Side-chain swaps in a minibinder against an HTH cro/C1-type protein

The target is an HTH cro/C1-type domain-containing protein from Pseudomonadota.

Target sequence: MTQDYEQLRLQLAENIRLMRRVKNLTQEQLALMAEVDRTYVSQIERCTGNPSLLVLCKLANIFEVTADQLLVEPDLLRSTLHVK

Starting binder sequence: SSEEERRRIVEEAERVLERIAARYGVRDEVRRVKRYLEKYARRPGAEKILRKILRRLERHLDEGLSEESIRRLLRRIIRALSQ

Modelled complex:
Amino acid sequence: MTQDYEQLRLQLAENIRLMRRVKNLTQEQLALMAEVDRTYVSQIERCTGNPSLLVLCKLANIFEVTADQLLVEPDLLRSTLHVK
Amino acid sequence: SSEEERRRIVEEAERVLERIAARYGVRDEVRRVKRYLEKYARRPGAEKILRKILRRLERHLDEGLSEESIRRLLRRIIRALSQ
């Protein structure tokens, strides 16, 4: 039994884009805060990157969510934003 | 107030930038970063990115990184703050 890797990459990309916009950060600003190149962030958002667990944790901390929340279906993440 | 906190962060970052200029001689880049920091500090909510910039400047200085590395960081800060 395997999870759908491509589906998880799509969910991550959308969730990163969503959270970045909620926090009013450009890709360059997010990359600066996460200490990665801007291309790293753009690759994640375009589904051409495969971020390390370390980078995923950095992004989660910046967004003030848990790392697993960045992998859920985007509608689920959106619903938690209204509660917070 | 958060405006006062942003100003304090920028003042500390400017002191670090002067140490960078003294050590590396990158005064044009340092002057540009200072101008962008002062402008960006007027934005509500800028505290976290300003503090990250300060910490990165401190780390680069403490680690004694190359002039090229520091120029790259300064240009990157300018790009981030010009948006």

All structures and binding effects described here come from computation, not from experiment.

1. Q: The binder's Lys52 touches target Met33 and pairs with Glu35, while its Arg76 pairs with target Glu28, rests on Leu32 and hydrogen-bonds to the backbone of Ala31 and Val36. What does Lys52Asn/Arg76Ala do?

A: The swaps are predicted to be tolerated, with no clear change, so the starting design remains the running best. Asn52 keeps the contact with target Met33, but both salt bridges go. Binder Ile77 and Ala80 settle against target Leu32, which may offset the loss.

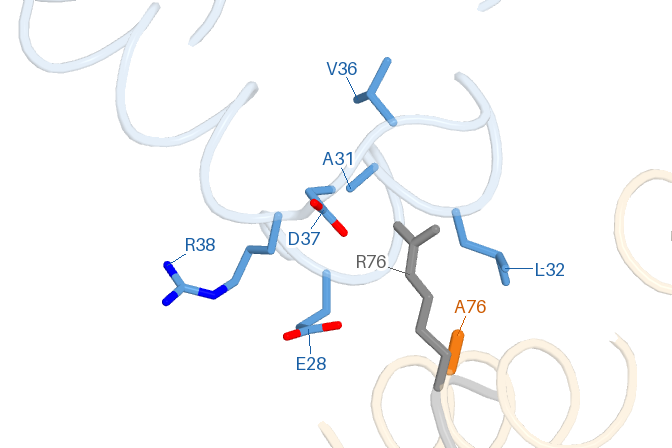
Arg76Ala, with the old side chain in gray, the new one in orange, and target residues including Glu28, Leu32 and Val36 in blue. Only one of the repeated predictions is pictured each time, with dashes for its possible hydrogen bonds; the text follows the consensus of the predictions, so the two can differ.

2. Q: Binder Tyr40 hydrogen-bonds to target Gln29, and binder Arg56 lies against target Leu32 and Glu35, bonding to the Leu32 backbone. How does Tyr40Thr/Arg56Tyr fare?

A: It is predicted to bind more weakly than the running best. The binder cannot be placed reliably, so its new contacts are unknown. Threonine may be too short to reach target Gln29, though either swap could be responsible.

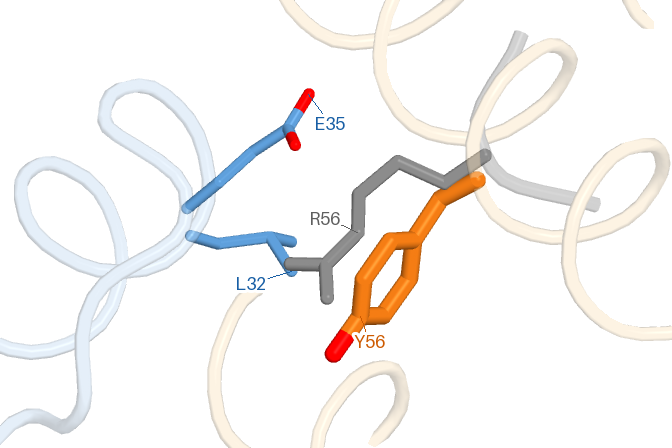
Arg56Tyr beside target Leu32 and Glu35.

3. Q: Target Gln29 forms hydrogen bonds with both Tyr40 and the backbone of Ala80 in the binder. What happens with Tyr40Trp/Ala80Arg?

A: This design comes out far behind in the prediction. No dependable binding arrangement emerges. Both new side chains are larger, so crowding around target Gln29 is a plausible cause.

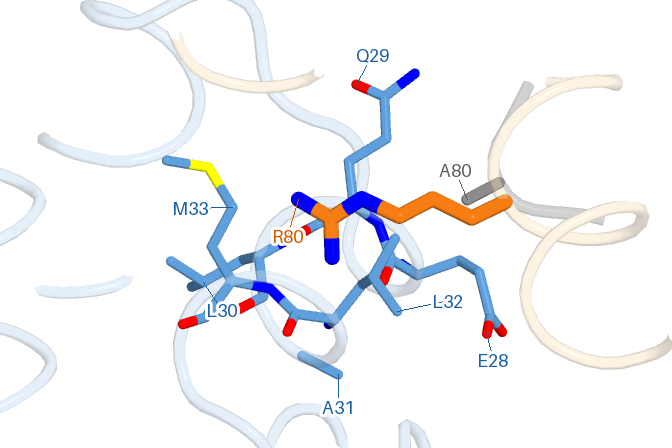
Ala80Arg laid onto the earlier design's pose, near target Glu28, Gln29 and Leu32.

4. Q: Binder Lys48 forms a salt bridge with target Glu64, and binder Lys52 forms one with target Glu35 while touching Met33. What is the effect of Lys48Leu/Lys52Tyr?

A: The design is predicted to bind much more tightly and becomes the running best, carrying both swaps forward. Leu48 sits against target Lys23 and Met33. Tyr52 covers target Leu32 and Met33 and hydrogen-bonds to the Leu32 backbone. Burying this nonpolar patch probably outweighs the lost salt bridges, which compete with water at a protein surface, but neither swap can be credited alone.

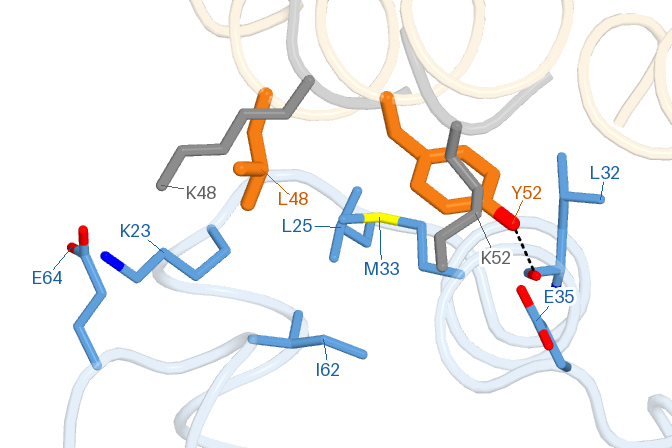
Lys48Leu/Lys52Tyr with target Lys23, Leu32, Met33, Glu35 and Glu64.

5. Q: Gly45, in a binder loop, grazes target Lys23 and Asn24. Binder Ala80 nestles among target Glu28, Gln29 and Leu32, its backbone bonded to Gln29. What follows from Gly45Glu/Ala80Ile?

A: The modelled interaction gets much weaker. Glu45 reaches target Asn24, and Ile80 keeps alanine's neighbors but loses the hydrogen bond. Binder Tyr52 leaves target Leu32, and binder Arg76 loses its bridge to target Glu28, suggesting that the branched isoleucine disturbs a close fit.

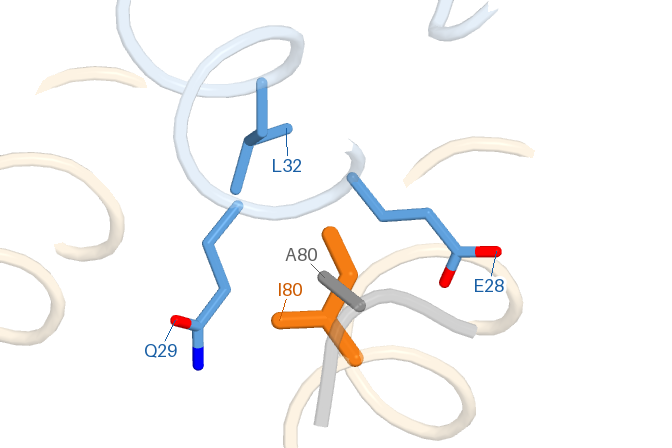
Ala80Ile among target Glu28, Gln29 and Leu32.

6. Q: Binder Leu48 contacts target Lys23 and Met33, and binder Arg76 engages target Glu28, Leu32 and the Val36 backbone. How does Leu48Glu/Arg76Asn compare?

A: It is expected to reduce affinity sharply. Glu48 gains a salt bridge to target Lys23 and still touches Met33, but Asn76 hardly reaches the target. Binder Arg79 gives up its bridge to target Glu28 and approaches the like-charged target Arg38. That repulsion, and a charge placed beside methionine, may outweigh the new bridge.

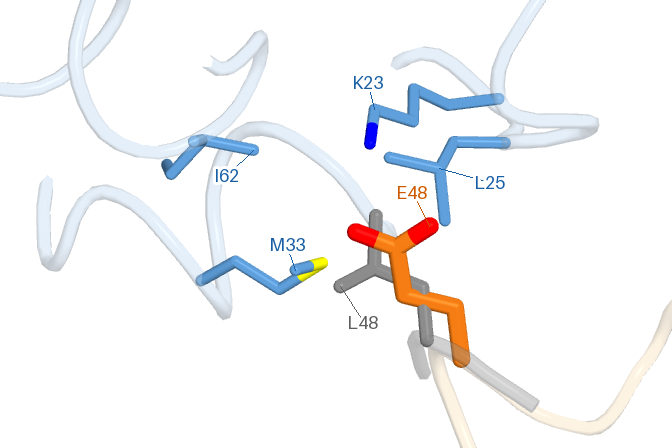
Leu48Glu near target Lys23, Leu25, Met33 and Ile62.

7. Q: Binder Ile49 rests on target Gln29 and Met33, and binder Arg56 on target Glu35. What does Ile49Val/Arg56Phe bring?

A: Weaker binding is predicted. Val49 keeps target Gln29 but loses Met33. Phe56 lands on target Leu32, while binder Tyr52 loses its packing and hydrogen bond there. The shorter valine may leave a gap, and the new ring may compete with the tyrosine.

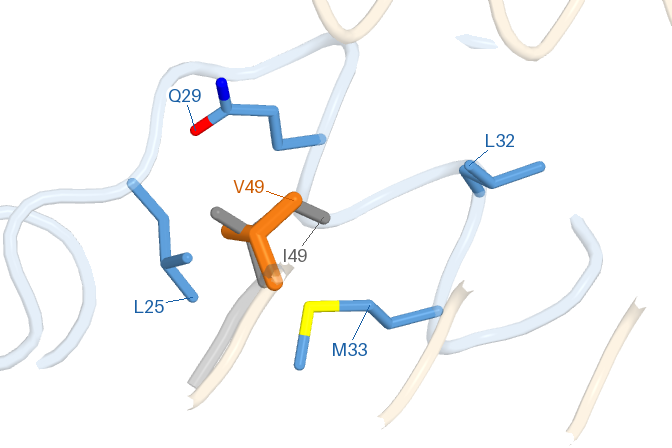
Ile49Val facing target Leu25, Gln29, Leu32 and Met33.

8. Q: What about Ile49Val/Leu81Arg, which changes the same isoleucine along with a binder leucine that only brushes target Gln29?

A: This pair is predicted to be very damaging. Val49 makes only glancing contact with target Leu25, Gln29 and Met33, and Arg81 finds no lasting partner on the target. Lost packing at position 49 probably contributes, and replacing leucine with a charged residue might also unsettle the binder's fold.

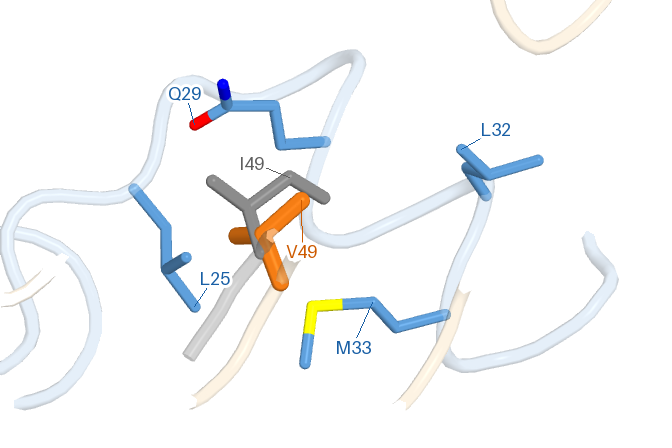
Ile49Val with target Leu25, Gln29 and Met33 nearby.

9. Q: Binder Gly25 has no regular contact with the target, whereas Arg76 holds target Glu28, Leu32 and Val36. Where does Gly25Pro/Arg76Ser land?

A: It comes out behind the running best in the prediction. Pro25 stays off the interface, and Ser76 only skims target Leu32. Losing arginine's polar contacts is a possible cause, but alanine is tolerated there in design 1, so the cost may depend on the surrounding residues or on the proline.

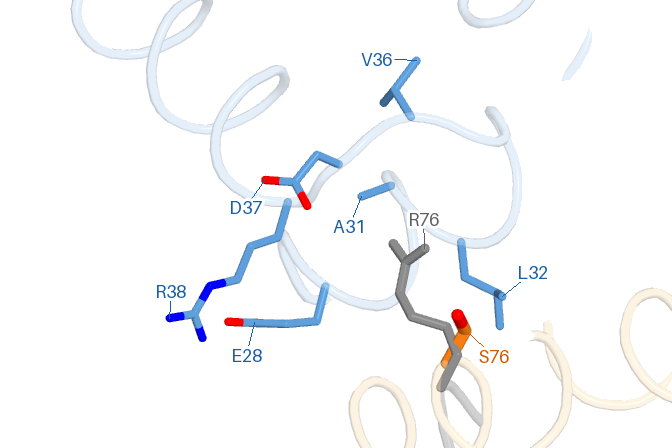
Arg76Ser opposite target Glu28, Leu32 and Val36.

10. Q: Binder Arg56 leans on target Glu35, and binder Ala80 fits against target Glu28, Gln29 and Leu32. What comes of Arg56Tyr/Ala80Tyr?

A: The design is predicted to bind far more weakly. Its placement is too uncertain to read contacts from. A ring at position 80 probably lacks room, in keeping with the arginine and isoleucine designs, though Tyr56 may share the blame.

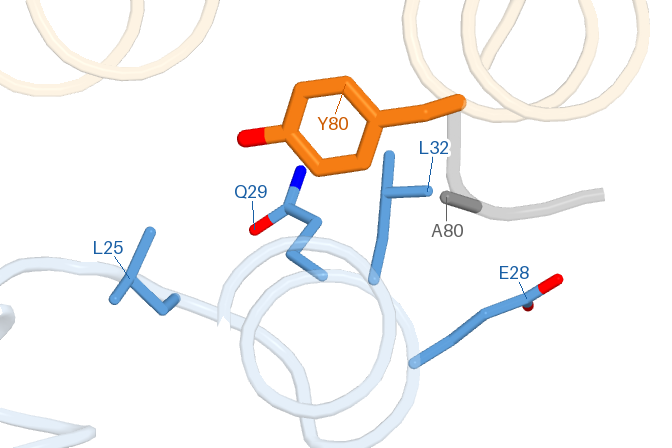
Ala80Tyr beside target Leu25, Glu28, Gln29 and Leu32.

11. Q: Binder Tyr52 covers target Leu32 and Met33 and bonds to the Leu32 backbone, while the backbone of binder Ala80 bonds to target Gln29. How does Tyr52Phe/Ala80Leu do?

A: Expected affinity falls steeply. The binder shifts, with Leu80 against target Gln29, Leu32 and Met33, and Phe52 against Met33 alone. Both hydrogen bonds vanish, and binder Arg56 and Arg59 part from target Glu35. Leucine's bulk may force the move, although its effect cannot be separated from that of the missing hydroxyl.

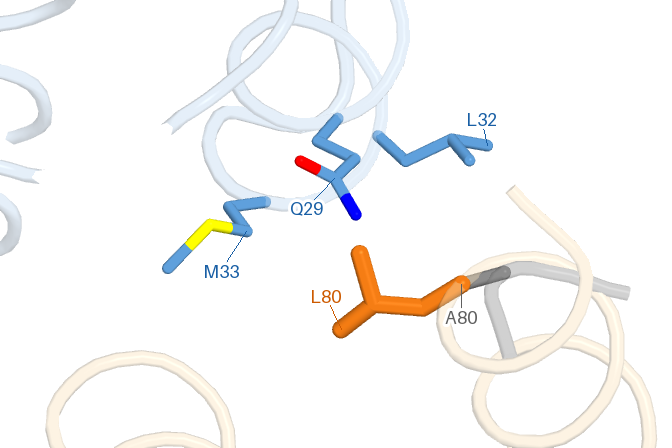
Ala80Leu near target Gln29, Leu32 and Met33, with the old binder laid onto the new pose.

12. Q: Val10, in the binder's first helix, makes no sustained target contact, and binder Arg76 reaches target Glu28, Leu32 and Val36. What is the result of Val10Ala/Arg76Ser?

A: The modelled interaction gets weaker. Ser76 scarcely meets target Leu32, and Ala10 remains outside the interface. Binder Ile77 picks up contact with target Leu32, apparently too little to make up for the swaps.

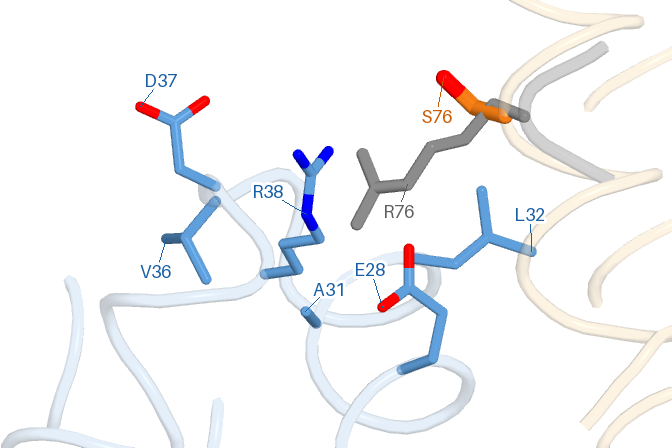
Arg76Ser with target Glu28, Ala31, Leu32 and Val36.

13. Q: Binder Leu48 and Tyr52 share target Met33, the first also touching target Lys23 and the second Leu32. What does Leu48Trp/Tyr52Ile change?

A: The design falls far behind in the prediction. It yields no trustworthy pose, so contacts cannot explain the result. Both replacements are hydrophobic, which suggests that this patch needs a matching shape as well as nonpolar character.

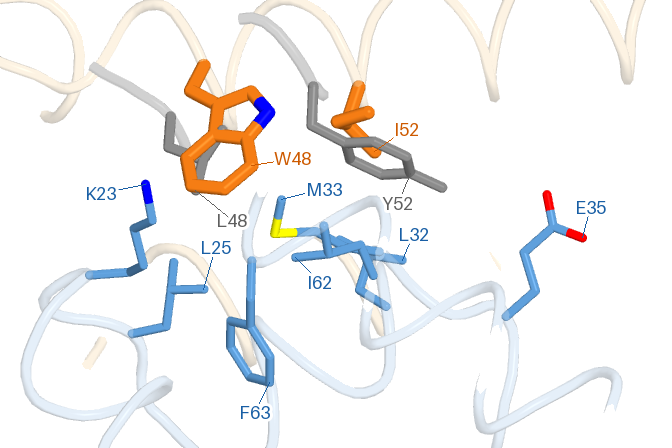
Leu48Trp/Tyr52Ile around target Lys23, Leu25, Leu32 and Met33.

14. Q: Binder Arg59 pairs with target Glu35, and binder Arg76 pairs with target Glu28 besides contacting Leu32 and Val36. How does Arg59Ser/Arg76Trp turn out?

A: Much weaker binding is predicted. Ser59 lets go of the target, and Trp76 lies on target Leu32 and Met33 in a shifted pose. Binder Tyr52 moves its hydrogen bond to the target's Met33 backbone, and binder Ile49 loses target Gln29. The large ring seems to displace existing contacts while both salt bridges are lost.

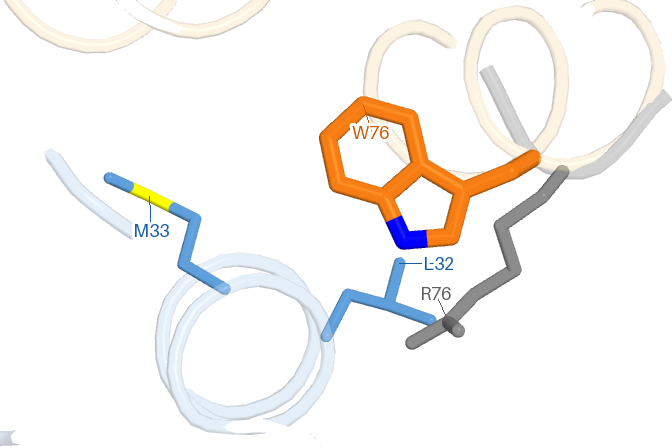
Arg76Trp by target Leu32 and Met33, with the old binder laid onto the new pose.

15. Q: Binder Leu37 has no persistent target contact, while Tyr52 spans target Leu32 and Met33. What happens on making Leu37Ala/Tyr52Ala?

A: The swaps are expected to reduce affinity. Ala52 still touches target Met33 but loses both the packing and the hydrogen bond at Leu32. This is consistent with a useful role for the tyrosine ring, though trimming Leu37 could also loosen the binder itself.

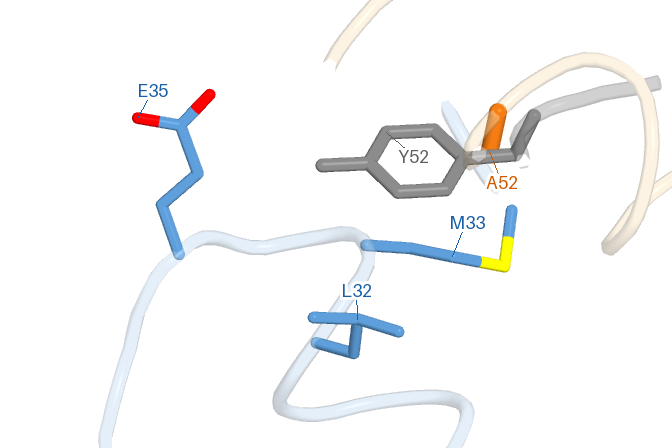
Tyr52Ala next to target Leu32, Met33 and Glu35.

16. Q: Binder Arg55 does not regularly touch the target, and its neighbor Arg56 lies against target Glu35. What is the verdict on Arg55Ser/Arg56Leu?

A: The pair is predicted to be advantageous, and this design becomes the running best, keeping Leu48 and Tyr52. Ser55 stays clear of the target, and Leu56 just grazes target Leu32. Binder Leu48 gains contact with target Leu25, while binder Tyr52 loses its hydrogen bond and binder Arg59 its salt bridge. These contacts do not clearly explain the gain, although less crowding of positive charge along the helix might help.

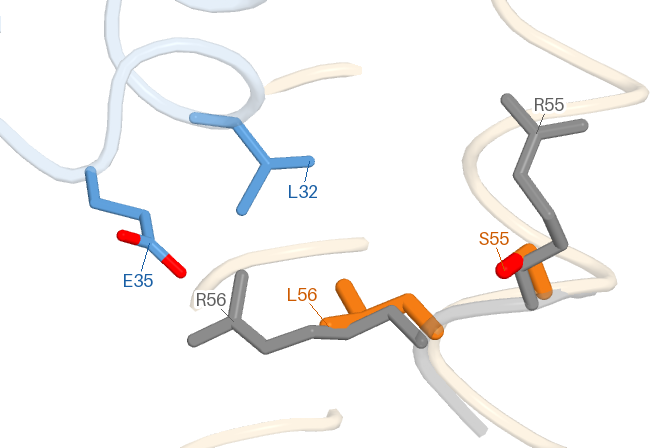
Arg55Ser/Arg56Leu near target Leu32 and Glu35.

17. Q: Binder Val10 is outside the interface, and Ile49 presses on target Gln29 and Met33. How does Val10Ala/Ile49Val compare with the running best?

A: It is predicted to bind much more weakly. Val49 again loses target Met33, and binder Ala80 loses target Glu28, although the bridge from binder Arg59 to target Glu35 returns. Isoleucine's extra methyl group appears to matter, but every valine design includes a second swap.

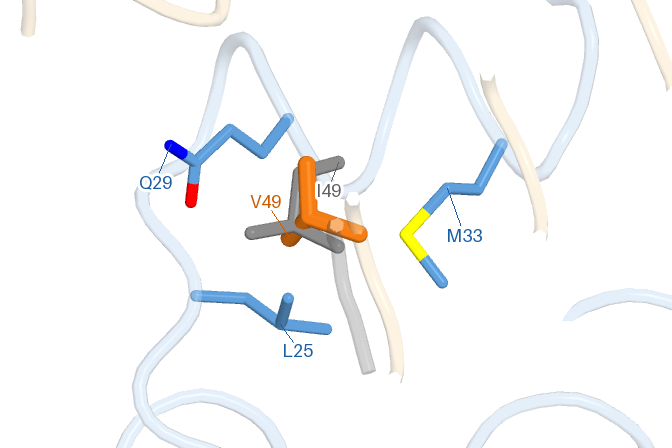
Ile49Val alongside target Leu25, Gln29 and Met33.

18. Q: With Ser55 and Leu56 in the binder, its Val10 is still off the interface and its Arg76 still meets target Glu28, Leu32 and Val36. What does Val10Ala/Arg76Ser do in this setting?

A: It is again predicted to be damaging. Ala10 gains no target contact, and Ser76 keeps only a faint one with target Leu32. As in design 12, the cause may be serine's short reach, poorer packing within the binder, or both.

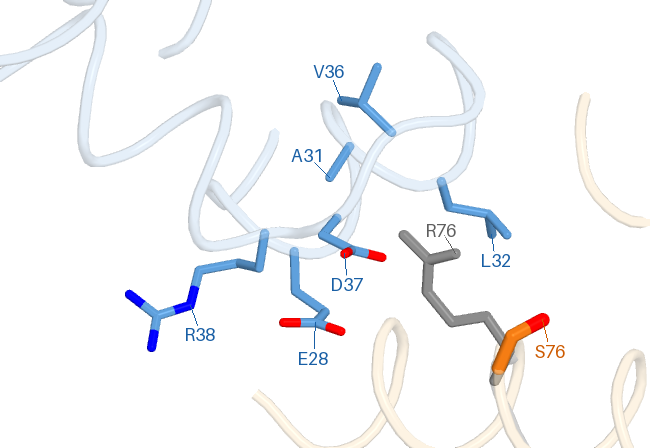
Arg76Ser across from target Glu28, Leu32, Val36 and Arg38.

19. Q: Neither Glu12 nor Arg31 of the binder has a stable contact with the target. What is the effect of Glu12Ala/Arg31Glu?

A: Predicted binding is about the same, and the swaps are not kept. Both new residues stay off the interface, which probably explains the tolerance, although binder Ala80 loses its contact with target Glu28.

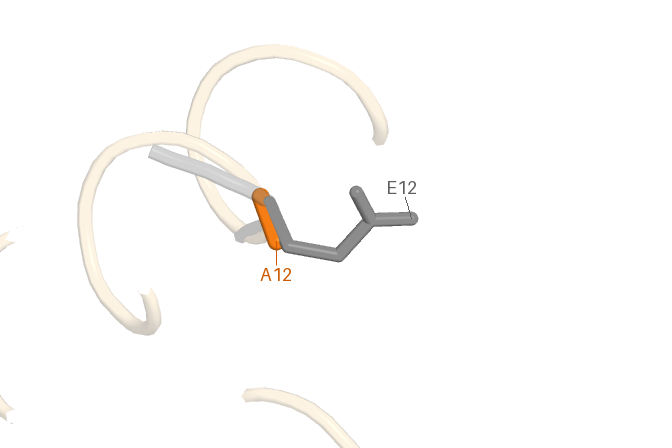
Glu12Ala, with no target residue close enough to be drawn.

The best design overall is design 16, which carries Lys48Leu/Lys52Tyr/Arg55Ser/Arg56Leu. It is predicted to bind much more tightly than the starting binder, and its interface is modelled with confidence.

Final binder sequence: SSEEERRRIVEEAERVLERIAARYGVRDEVRRVKRYLEKYARRPGAELILRYILSLLERHLDEGLSEESIRRLLRRIIRALSQ

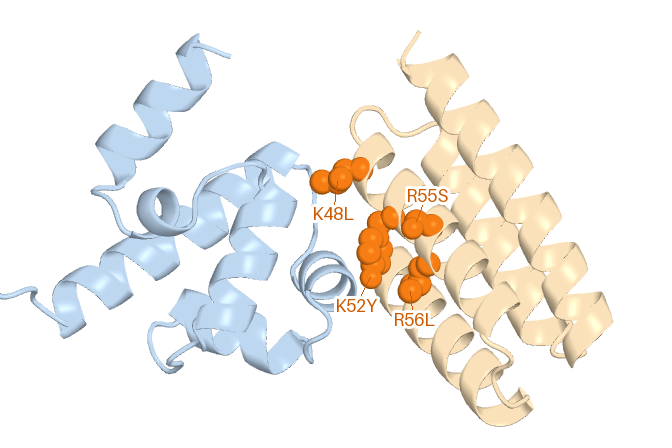
The whole final complex, with the target in pale blue, the binder in pale orange, and side chains that differ from the start as orange spheres.

The predictions favor a binder whose third helix covers target Leu25, Leu32 and Met33 with well-fitted, largely nonpolar side chains: leucine at 48, isoleucine at 49 and tyrosine at 52. Polar contacts border this patch, with binder Tyr40 hydrogen-bonding to target Gln29 and binder Arg76 and Arg79 pairing with target Glu28. At binder position 80 they favor the small alanine, whose backbone also bonds to target Gln29. Serine at 55 and leucine at 56 are favored as a pair, and the binder can do without salt bridges to target Glu35 and Glu64.

Because the swaps come in pairs, each single-position lesson is an inference. With that caution, the predictions argue against bulk at binder position 80, shortening Ile49, an aromatic ring at 56, and replacing Leu48 or Tyr52. Once those two are in place, they also argue against giving up Arg76.